# Redesigning a minibinder against a Eubacteriales phosphoesterase

The target is a phosphoesterase from Eubacteriales, or possibly one domain of it: MEQYIHALVLSDTHGNRSAIDAVLGQNRNVEYVFHLGDNIADARYIDQNANAKVICVKGNCDAGDAGNTEDEIVLAGQKILLTHGHFYKVKYSYDRLFYHAKECGATAALFGHTHRQYCEYEDSLWLVNPGSAGASPDGTICYATLLIGRMGVVPKLRTLKI

The starting binder is: MRRYREKFAGDPEIEELFDEAERLLREAKRRGVDVSEWVRRFRELEELVEYADPDQAKAMLRNFIKEFIRALRQ

Here is the predicted structure of the unmutated complex.
């Protein structure tokens, strides 16, 4: 098999369990699920229903829950930063998040909050928003996948139609 | 080196970017620069782009070329 780690990226699921189940059904072989908040209770649901390690951060709607607002993980030598993004004002500009991720030495920074997919590569850093799995503006289930290897990260924006 | 050509057949910009990177590495080596780490990174990039979309592959290749040119100016 390949030497790459497969990860699923979900954000802004907002309690939509049928959307979560659909995404998990299409991605049964992932080793990691990154959940970027709104709502962190959905990460607990995923942890109970997937054979993958779940790493999650709190969104702006998760203020009363336990957990981190930001986290980092190193997989295959790639530092991946997880944030919901609201502290970095991502609805206005990605600059604060970009520079913070560079200071952290990240090769990928994952964020949510805007409910809009985004995936760009600049200066050896991927900046990735999976969009909303549960509350996309047009009703589309949006998520992302990461292929993570010693040689780098390849993110892909994904959608499902119901 | 030729594996990526099957995936990106018919995209002349990607082929041009790979050719440019190879040319820069060969020219630097001919001038006596130790390019061994950069050749290793280029081969790693060739593997990784097998999993990338054409636009992603272009962005990754352009970034490699930019970083290498910057390193040569040091």
């Amino acid at each position: 098999m390949e030497q790459y780690i497969h990860a699923l990226v979900l954000s802004d699921t907002h309690g939509n369990r049928s959307a979560i189940d659909a995404v998990l059904g299409q991605n049964r072989n992932v080793e990691y699920v990154f959940h970027l908040g709104d709502n962190i209770a959905d990460a607990r649901y995923i942890d109970q229903n997937a054979n993958a390690k779940v790493i999650c951060v709190k969104g702006n709607c998760d203020a009363g829950d336990a957990g981190n607002t930001e986290d980092e993980i190193v997989l295959a030598g790639q530092k991946i930063l997880l944030t919901h993004g609201h502290f970095y004002k991502v609805k206005y500009s990605y600059d604060r998040l970009f520079y913070h991720a560079k200071e952290c030495g990240a090769t990928a920074a994952l964020f949510g909050h805007t409910h809009r997919q985004y995936c760009e590569y600049e200066d050896s850093l991927w900046l990735v928003n999976p969009g909303s799995a549960g509350a996309s503006p047009d009703g589309t289930i949006c998520y992302a996948t990461l292929l993570i290897g010693r040689m780098g990260v390849v993110p892909k924006l994904r959608t499902l139609k119901i | 080196m030729r594996r990526y050509r099957e995936k990106f057949a018919g995209d002349p910009e990607i082929e041009e970017l790979f050719d440019e990177a190879e040319r820069l590495l060969r020219e630097a080596k001919r001038r006596g620069v130790d390019v061994s780490e950069w050749v290793r990174r280029f081969r790693e990039l060739e593997e990784l782009v097998e999993y990338a979309d054409p636009d992603q592959a272009k962005a990754m290749l352009r970034n490699f070329i930019k970083e290498f040119i910057r390193a040569l100016r040091q």

Binding has not been measured, and every structure and outcome here is a model's prediction.

## p.Glu44Ile/p.Tyr51Pro

Binder Glu44 touches target Met151, while binder Tyr51 meets target Tyr4 and Leu147 and forms a backbone hydrogen bond to Lys156. What do isoleucine and proline do here?

They are predicted to be severely damaging, with no reliable placement, so the starting binder remains the working design. Proline may disrupt the helix.

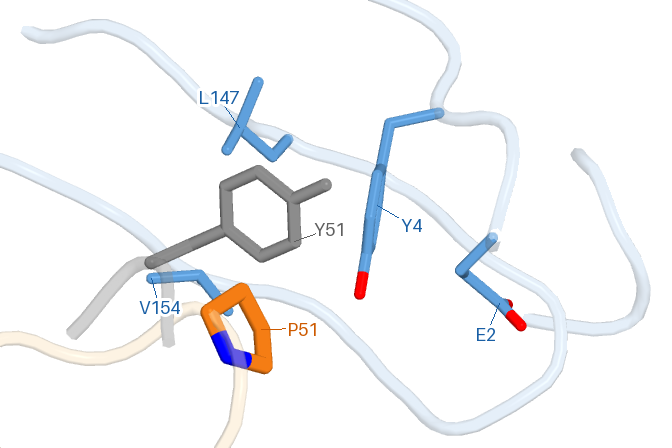
Close-up of p.Tyr51Pro, with the old side chain gray, the new orange, and target residues, including Tyr4 and Leu147, blue. Here and below, any dashes link polar atoms that lie close in one sampled model; a bond that most other predictions lack is treated as absent in the text.

## p.Glu47Tyr/p.Asn63Ser

Binder Glu47 touches target Met151; binder Asn63 touches target Tyr121 and hydrogen-bonds to Ser124. How do tyrosine and serine fare?

By the model, binding is far less likely. No dependable complex emerges to show which replacement is responsible.

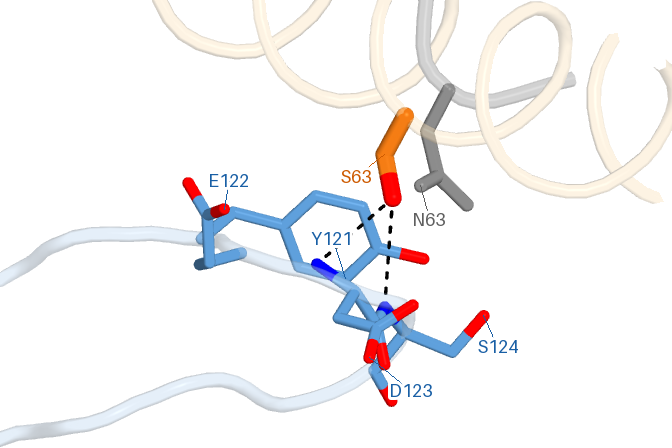
p.Asn63Ser beside target Tyr121 and Ser124.

## p.Tyr51Phe/p.Asn63Ala

What if binder Tyr51, against target Tyr4, loses its hydroxyl, and binder Asn63, bonded to target Ser124, loses its amide?

The predicted damage is large, and the placement uncertain. Either polar group could matter.

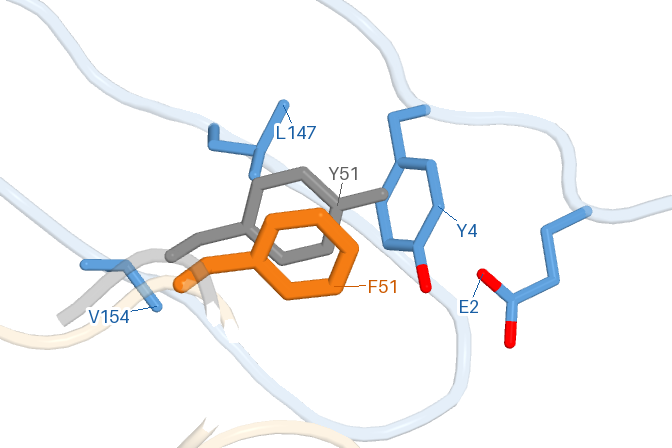
p.Tyr51Phe near target Tyr4 and Leu147.

## p.Glu44Ile/p.Asn63Thr

Can branched side chains replace binder Glu44, on target Met151, and binder Asn63, on target Tyr121?

This design is far less likely to bind, by the model, and finds no clear position. Both newcomers branch near the backbone, which may weaken their helices.

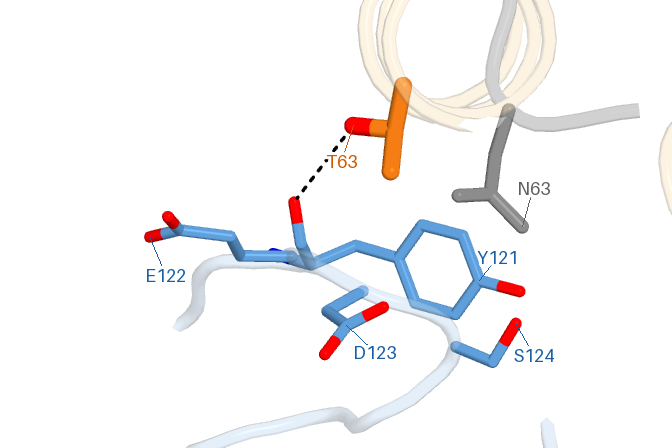
p.Asn63Thr beside target Tyr121 and Ser124.

## p.Ala21Gly/p.Asn63Ser

Binder Ala21 has no steady target contact, while binder Asn63 meets target Tyr121 and Ser124. What happens when glycine accompanies the serine?

The pair is predicted to be advantageous and enters the working design. Ser63 keeps target Tyr121 and hydrogen-bonds to the backbone of target Asp123, perhaps suiting its shorter reach. Gly21 stays out of contact, and serine also appeared in a damaging pair, so credit is uncertain.

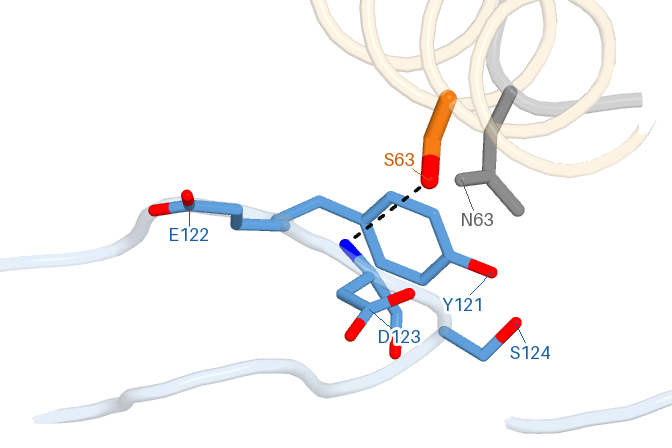
p.Asn63Ser with target Tyr121 and Asp123.

## p.Leu48Ala/p.Met60Leu

Binder Leu48 rests against target Met151, Gly152 and Val154, and binder Met60 against target Tyr121 and Trp126. Will shorter side chains serve?

The model finds them severely damaging and cannot place the binder reliably. They probably leave this hydrophobic surface poorly filled.

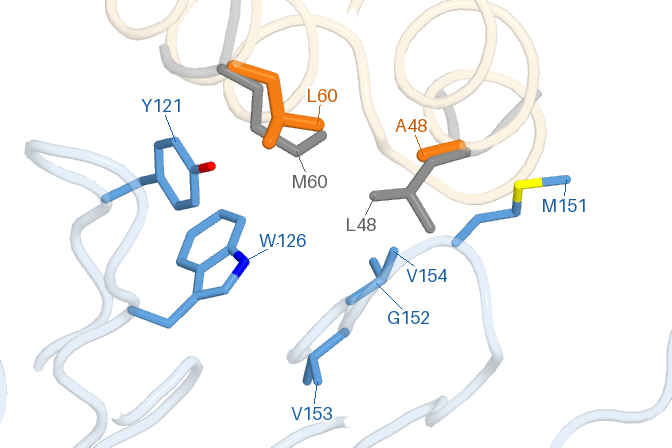
p.Leu48Ala/p.Met60Leu laid onto the earlier pose, near target Trp126 and Val154.

## p.Glu44Val/p.Tyr51Leu/p.Met60Val

Binder Glu44 now forms a salt bridge with target Arg150, while binder Tyr51 and Met60 touch target Tyr4 and Trp126, respectively. How do aliphatic replacements compare?

Binding becomes less likely, by the model. Leu51 adds target Met151 and Val154, but losing the salt bridge, the backbone bond to target Lys156 and position 60's Trp126 contact may outweigh that.

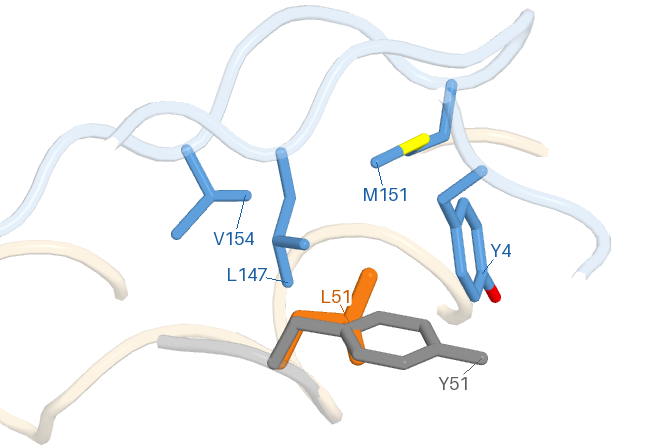
p.Tyr51Leu among target Tyr4, Leu147, Met151 and Val154.

## p.Glu47Leu/p.Glu67Gln

Binder Glu47 touches target Met151; binder Glu67 hydrogen-bonds to target Ser124 beside the like-charged Asp123. What follows from neutralizing both glutamates?

Large damage is predicted. Gln67 retains a bond to target Ser124, but Leu47 only grazes target Tyr4, and binder Ser63 and Arg70 lose their bonds to target Asp123. These losses may exceed any relief from repulsion.

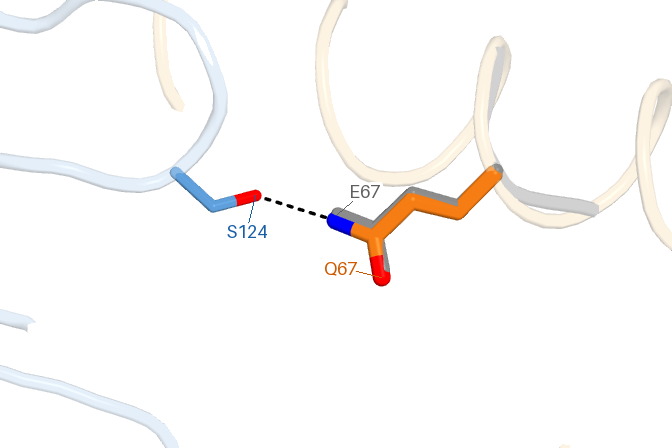
p.Glu67Gln beside target Ser124, with the old binder laid onto the new pose.

## p.Leu48Met/p.Gln56Tyr/p.Glu67Leu

Binder Gln56 touches target Trp126 and hydrogen-bonds to Pro155 and Lys156; binder Leu48 and Glu67 meet target Val154 and Ser124, respectively. Do methionine at 48, tyrosine at 56 and leucine at 67 fit?

Together they are predicted to be damaging. Tyr56 bonds to target Trp126 and Val153, but the binder shifts and Leu67 abandons target Ser124. New contacts seemingly come at the expense of the overall fit.

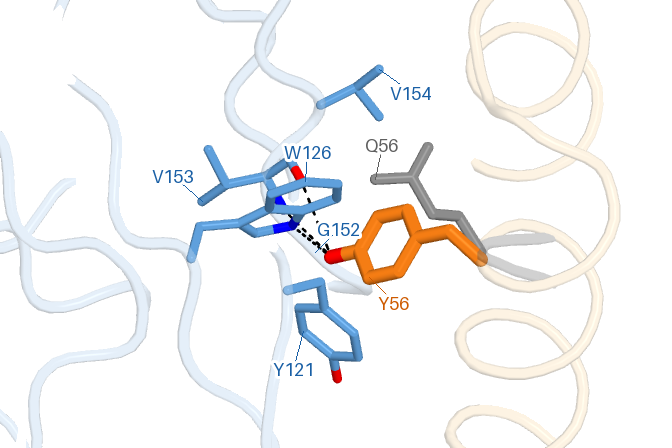
p.Gln56Tyr near target Trp126 and Val153, with the old binder laid onto the new pose.

## p.Tyr51His/p.Ala59Leu/p.Glu67Lys

Binder Tyr51 lies against target Tyr4 and Leu147, binder Ala59 grazes target Tyr121, and binder Glu67 neighbors target Asp123. What do histidine, leucine and lysine bring?

By the model, this design is more likely to bind, and it becomes the working design. His51 preserves tyrosine's contacts, Leu59 settles against target Tyr121, and Lys67 bonds to target Ser124. Fuller packing and less repulsion may help, although earlier designs removed that negative charge without benefit.

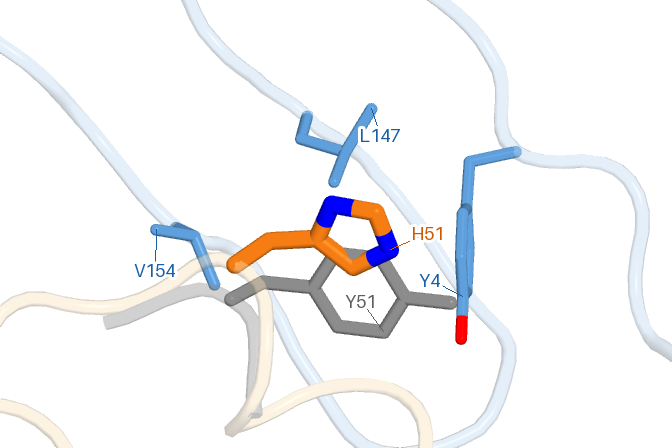
p.Tyr51His near target Tyr4 and Leu147.

## p.Glu44Ile/p.Leu48Phe

Binder Glu44 pairs with target Arg150, and binder Leu48 sits among target Tyr4, Met151 and Val154. What does more hydrophobic bulk do?

It is predicted to be severely damaging. Ile44 trades the salt bridge for target Met151. Phe48 reaches further, but binder Met60 loses target Trp126, suggesting that the ring displaces neighboring packing.

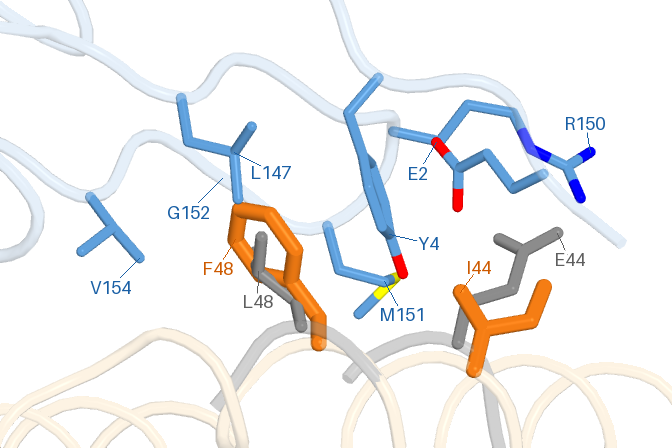
p.Glu44Ile/p.Leu48Phe with target Arg150, Met151 and Val154.

## p.Glu44Leu/p.Glu47Asp/p.Met60Arg

Binder Glu44 meets target Arg150, binder Glu47 target Met1 and Glu2, and binder Met60 target Trp126 and Val154. Can leucine, aspartate and arginine stand in?

Modelled binding is far less likely, with no trustworthy arrangement. Burying arginine's charge or losing the salt bridge could explain it.

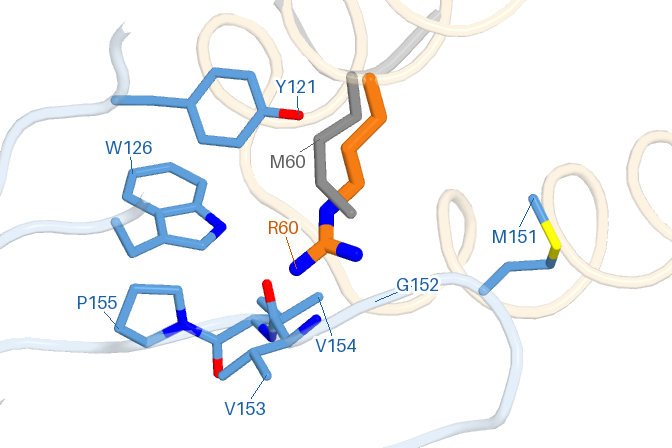
p.Met60Arg laid onto the earlier pose, near target Trp126 and Val154.

## p.Met60Arg/p.Phe64His

How about polar replacements for binder Met60, on target Trp126, and binder Phe64, on target Met151?

The prediction is severe damage and an unresolved placement. This patch probably needs nonpolar partners.

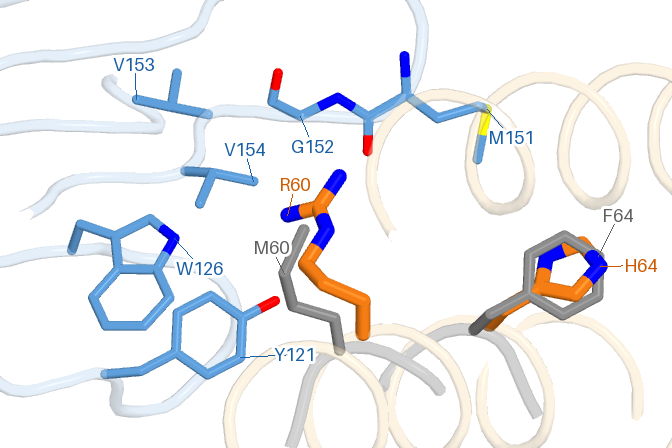
p.Met60Arg/p.Phe64His laid onto the earlier pose, near target Trp126 and Met151.

## p.Lys7Thr/p.Leu59Arg

Binder Lys7 lacks a steady target contact, and binder Leu59 touches target Tyr121. What do threonine and arginine change?

They are predicted to be tolerated, without a clear gain, and are not kept. Arg59 forms a salt bridge with target Glu120 and retains Tyr121, probably through its hydrocarbon stem.

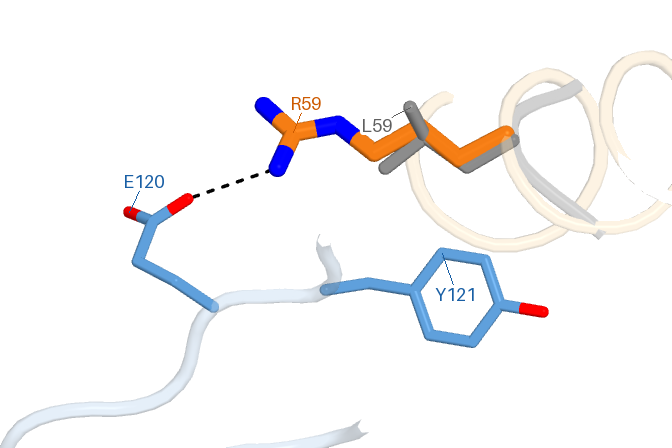
p.Leu59Arg with target Glu120 and Tyr121.

## p.Arg41Leu/p.Asp53Glu

Binder Arg41 touches target Met151, and binder loop residue Asp53 brushes target Lys156. How do leucine and a longer acid fare?

The model makes binding far less likely and settles on no clear complex. The old contacts do not explain so large an effect.

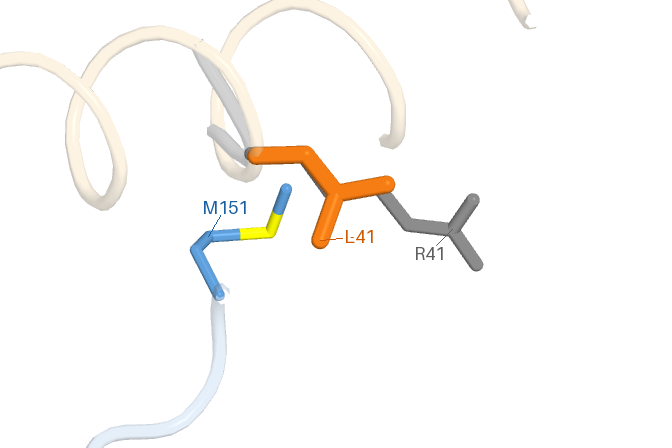
p.Arg41Leu laid onto the earlier pose, beside target Met151.

## p.Leu48Ala/p.Gln56Met

Binder Leu48 touches target Tyr4, Met151 and Val154, while binder Gln56 bonds to the backbone of target Pro155. Can alanine and methionine take over?

Severe damage is predicted, with the binder's position in doubt. Alanine may leave a cavity, and methionine lacks glutamine's hydrogen-bonding amide.

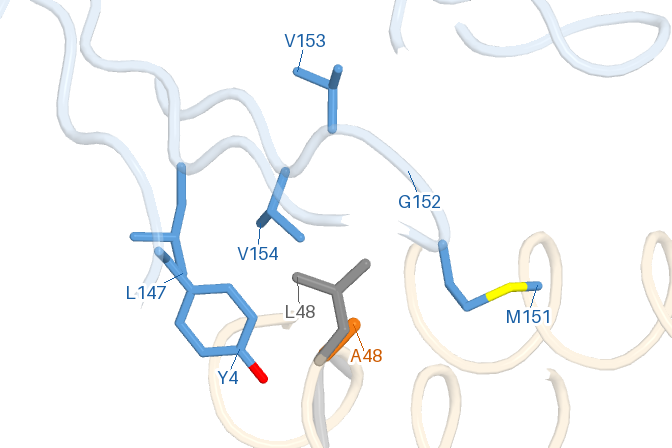
p.Leu48Ala laid onto the earlier pose, near target Tyr4, Met151 and Val154.

## p.His51Arg/p.Gln56Ser

Binder His51 meets target Tyr4, Leu147 and Lys156; binder Gln56 meets target Trp126 and Pro155. What happens with arginine and serine?

This design is less likely to bind, by the model. Ser56 keeps glutamine's contacts, but Arg51 loses the backbone bond to target Lys156. The binder also shifts and loses its salt bridge to target Arg150, which may contribute.

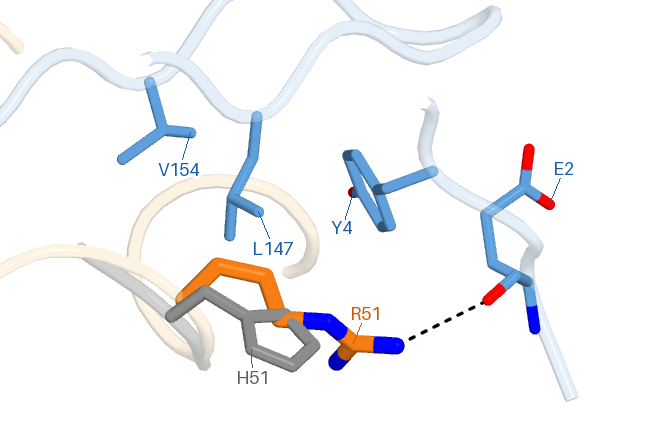
p.His51Arg near target Tyr4 and Leu147.

## p.His51Met/p.Asp53Glu

What if binder His51, on target Tyr4 and Leu147, becomes methionine while binder Asp53, near target Lys156, lengthens?

The pair is predicted to be severely damaging and yields no reliable complex. Losing the ring may matter, but p.Asp53Glu is also suspect, having appeared in another damaging pair.

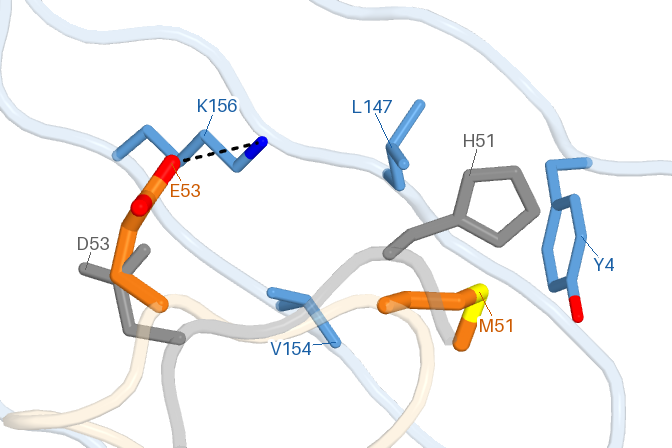
p.His51Met/p.Asp53Glu with target Tyr4, Leu147 and Lys156.

## p.Asp11Tyr/p.Val49Leu

Neither binder Asp11, in a loop, nor binder Val49, in a helix, steadily touches the target. Does replacing them matter?

The change is predicted to be advantageous and is kept. Neither newcomer makes steady contact, though binder Met60 trades target Val154 for Tyr121. The contacts offer no clear explanation; leucine might stabilize the helix.

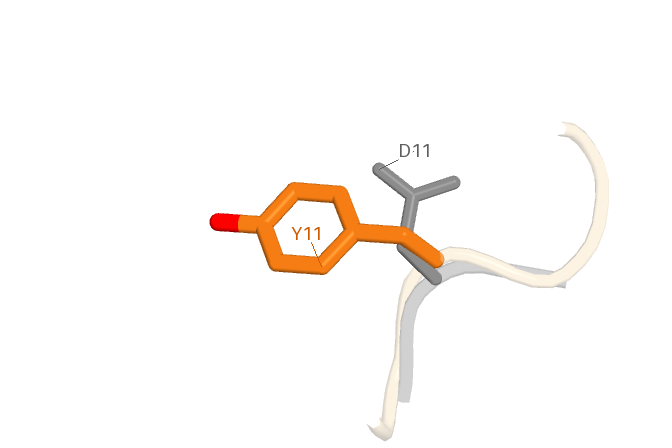
p.Asp11Tyr, with no target residue close enough to draw.

## What the target wants

The best design, far more likely than the start to bind by the model, carries p.Asp11Tyr/p.Ala21Gly/p.Val49Leu/p.Tyr51His/p.Ala59Leu/p.Asn63Ser/p.Glu67Lys: MRRYREKFAGYPEIEELFDEGERLLREAKRRGVDVSEWVRRFRELEELLEHADPDQAKLMLRSFIKKFIRALRQ

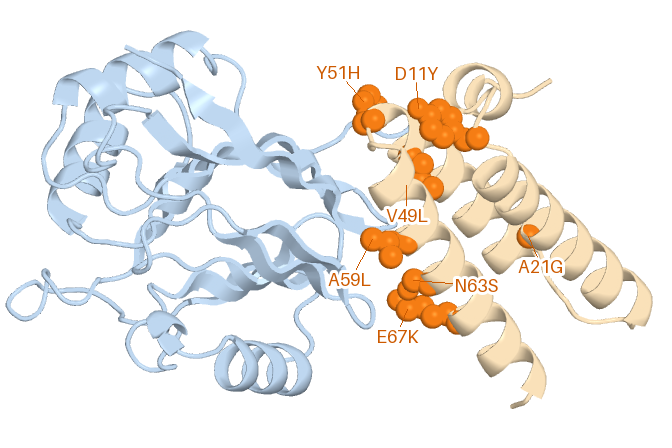
The whole final complex, with the target pale blue, the binder pale orange and changed side chains as orange spheres.

Because replacements came in groups, preferences at single positions are inferences. The predictions favor a nonpolar center: binder Leu48 against target Tyr4, Met151 and Val154, binder Met60 against target Tyr121 and Trp126, and binder Phe64 against target Met151. They also favor a polar ring at binder position 51, facing target Tyr4 and Leu147, and a side chain at 59 long enough to reach target Tyr121.

Around that center, they favor polar partners: binder Glu44 for target Arg150, binder Asp53 for target Lys156, binder Gln56 for the backbone of target Pro155, and binder Ser63 for target Tyr121 and Ser124. In the binder, they disfavor hydrophobic replacements at 44, shrinking or enlarging Leu48, proline at 51, lengthening Asp53 and arginine at 60.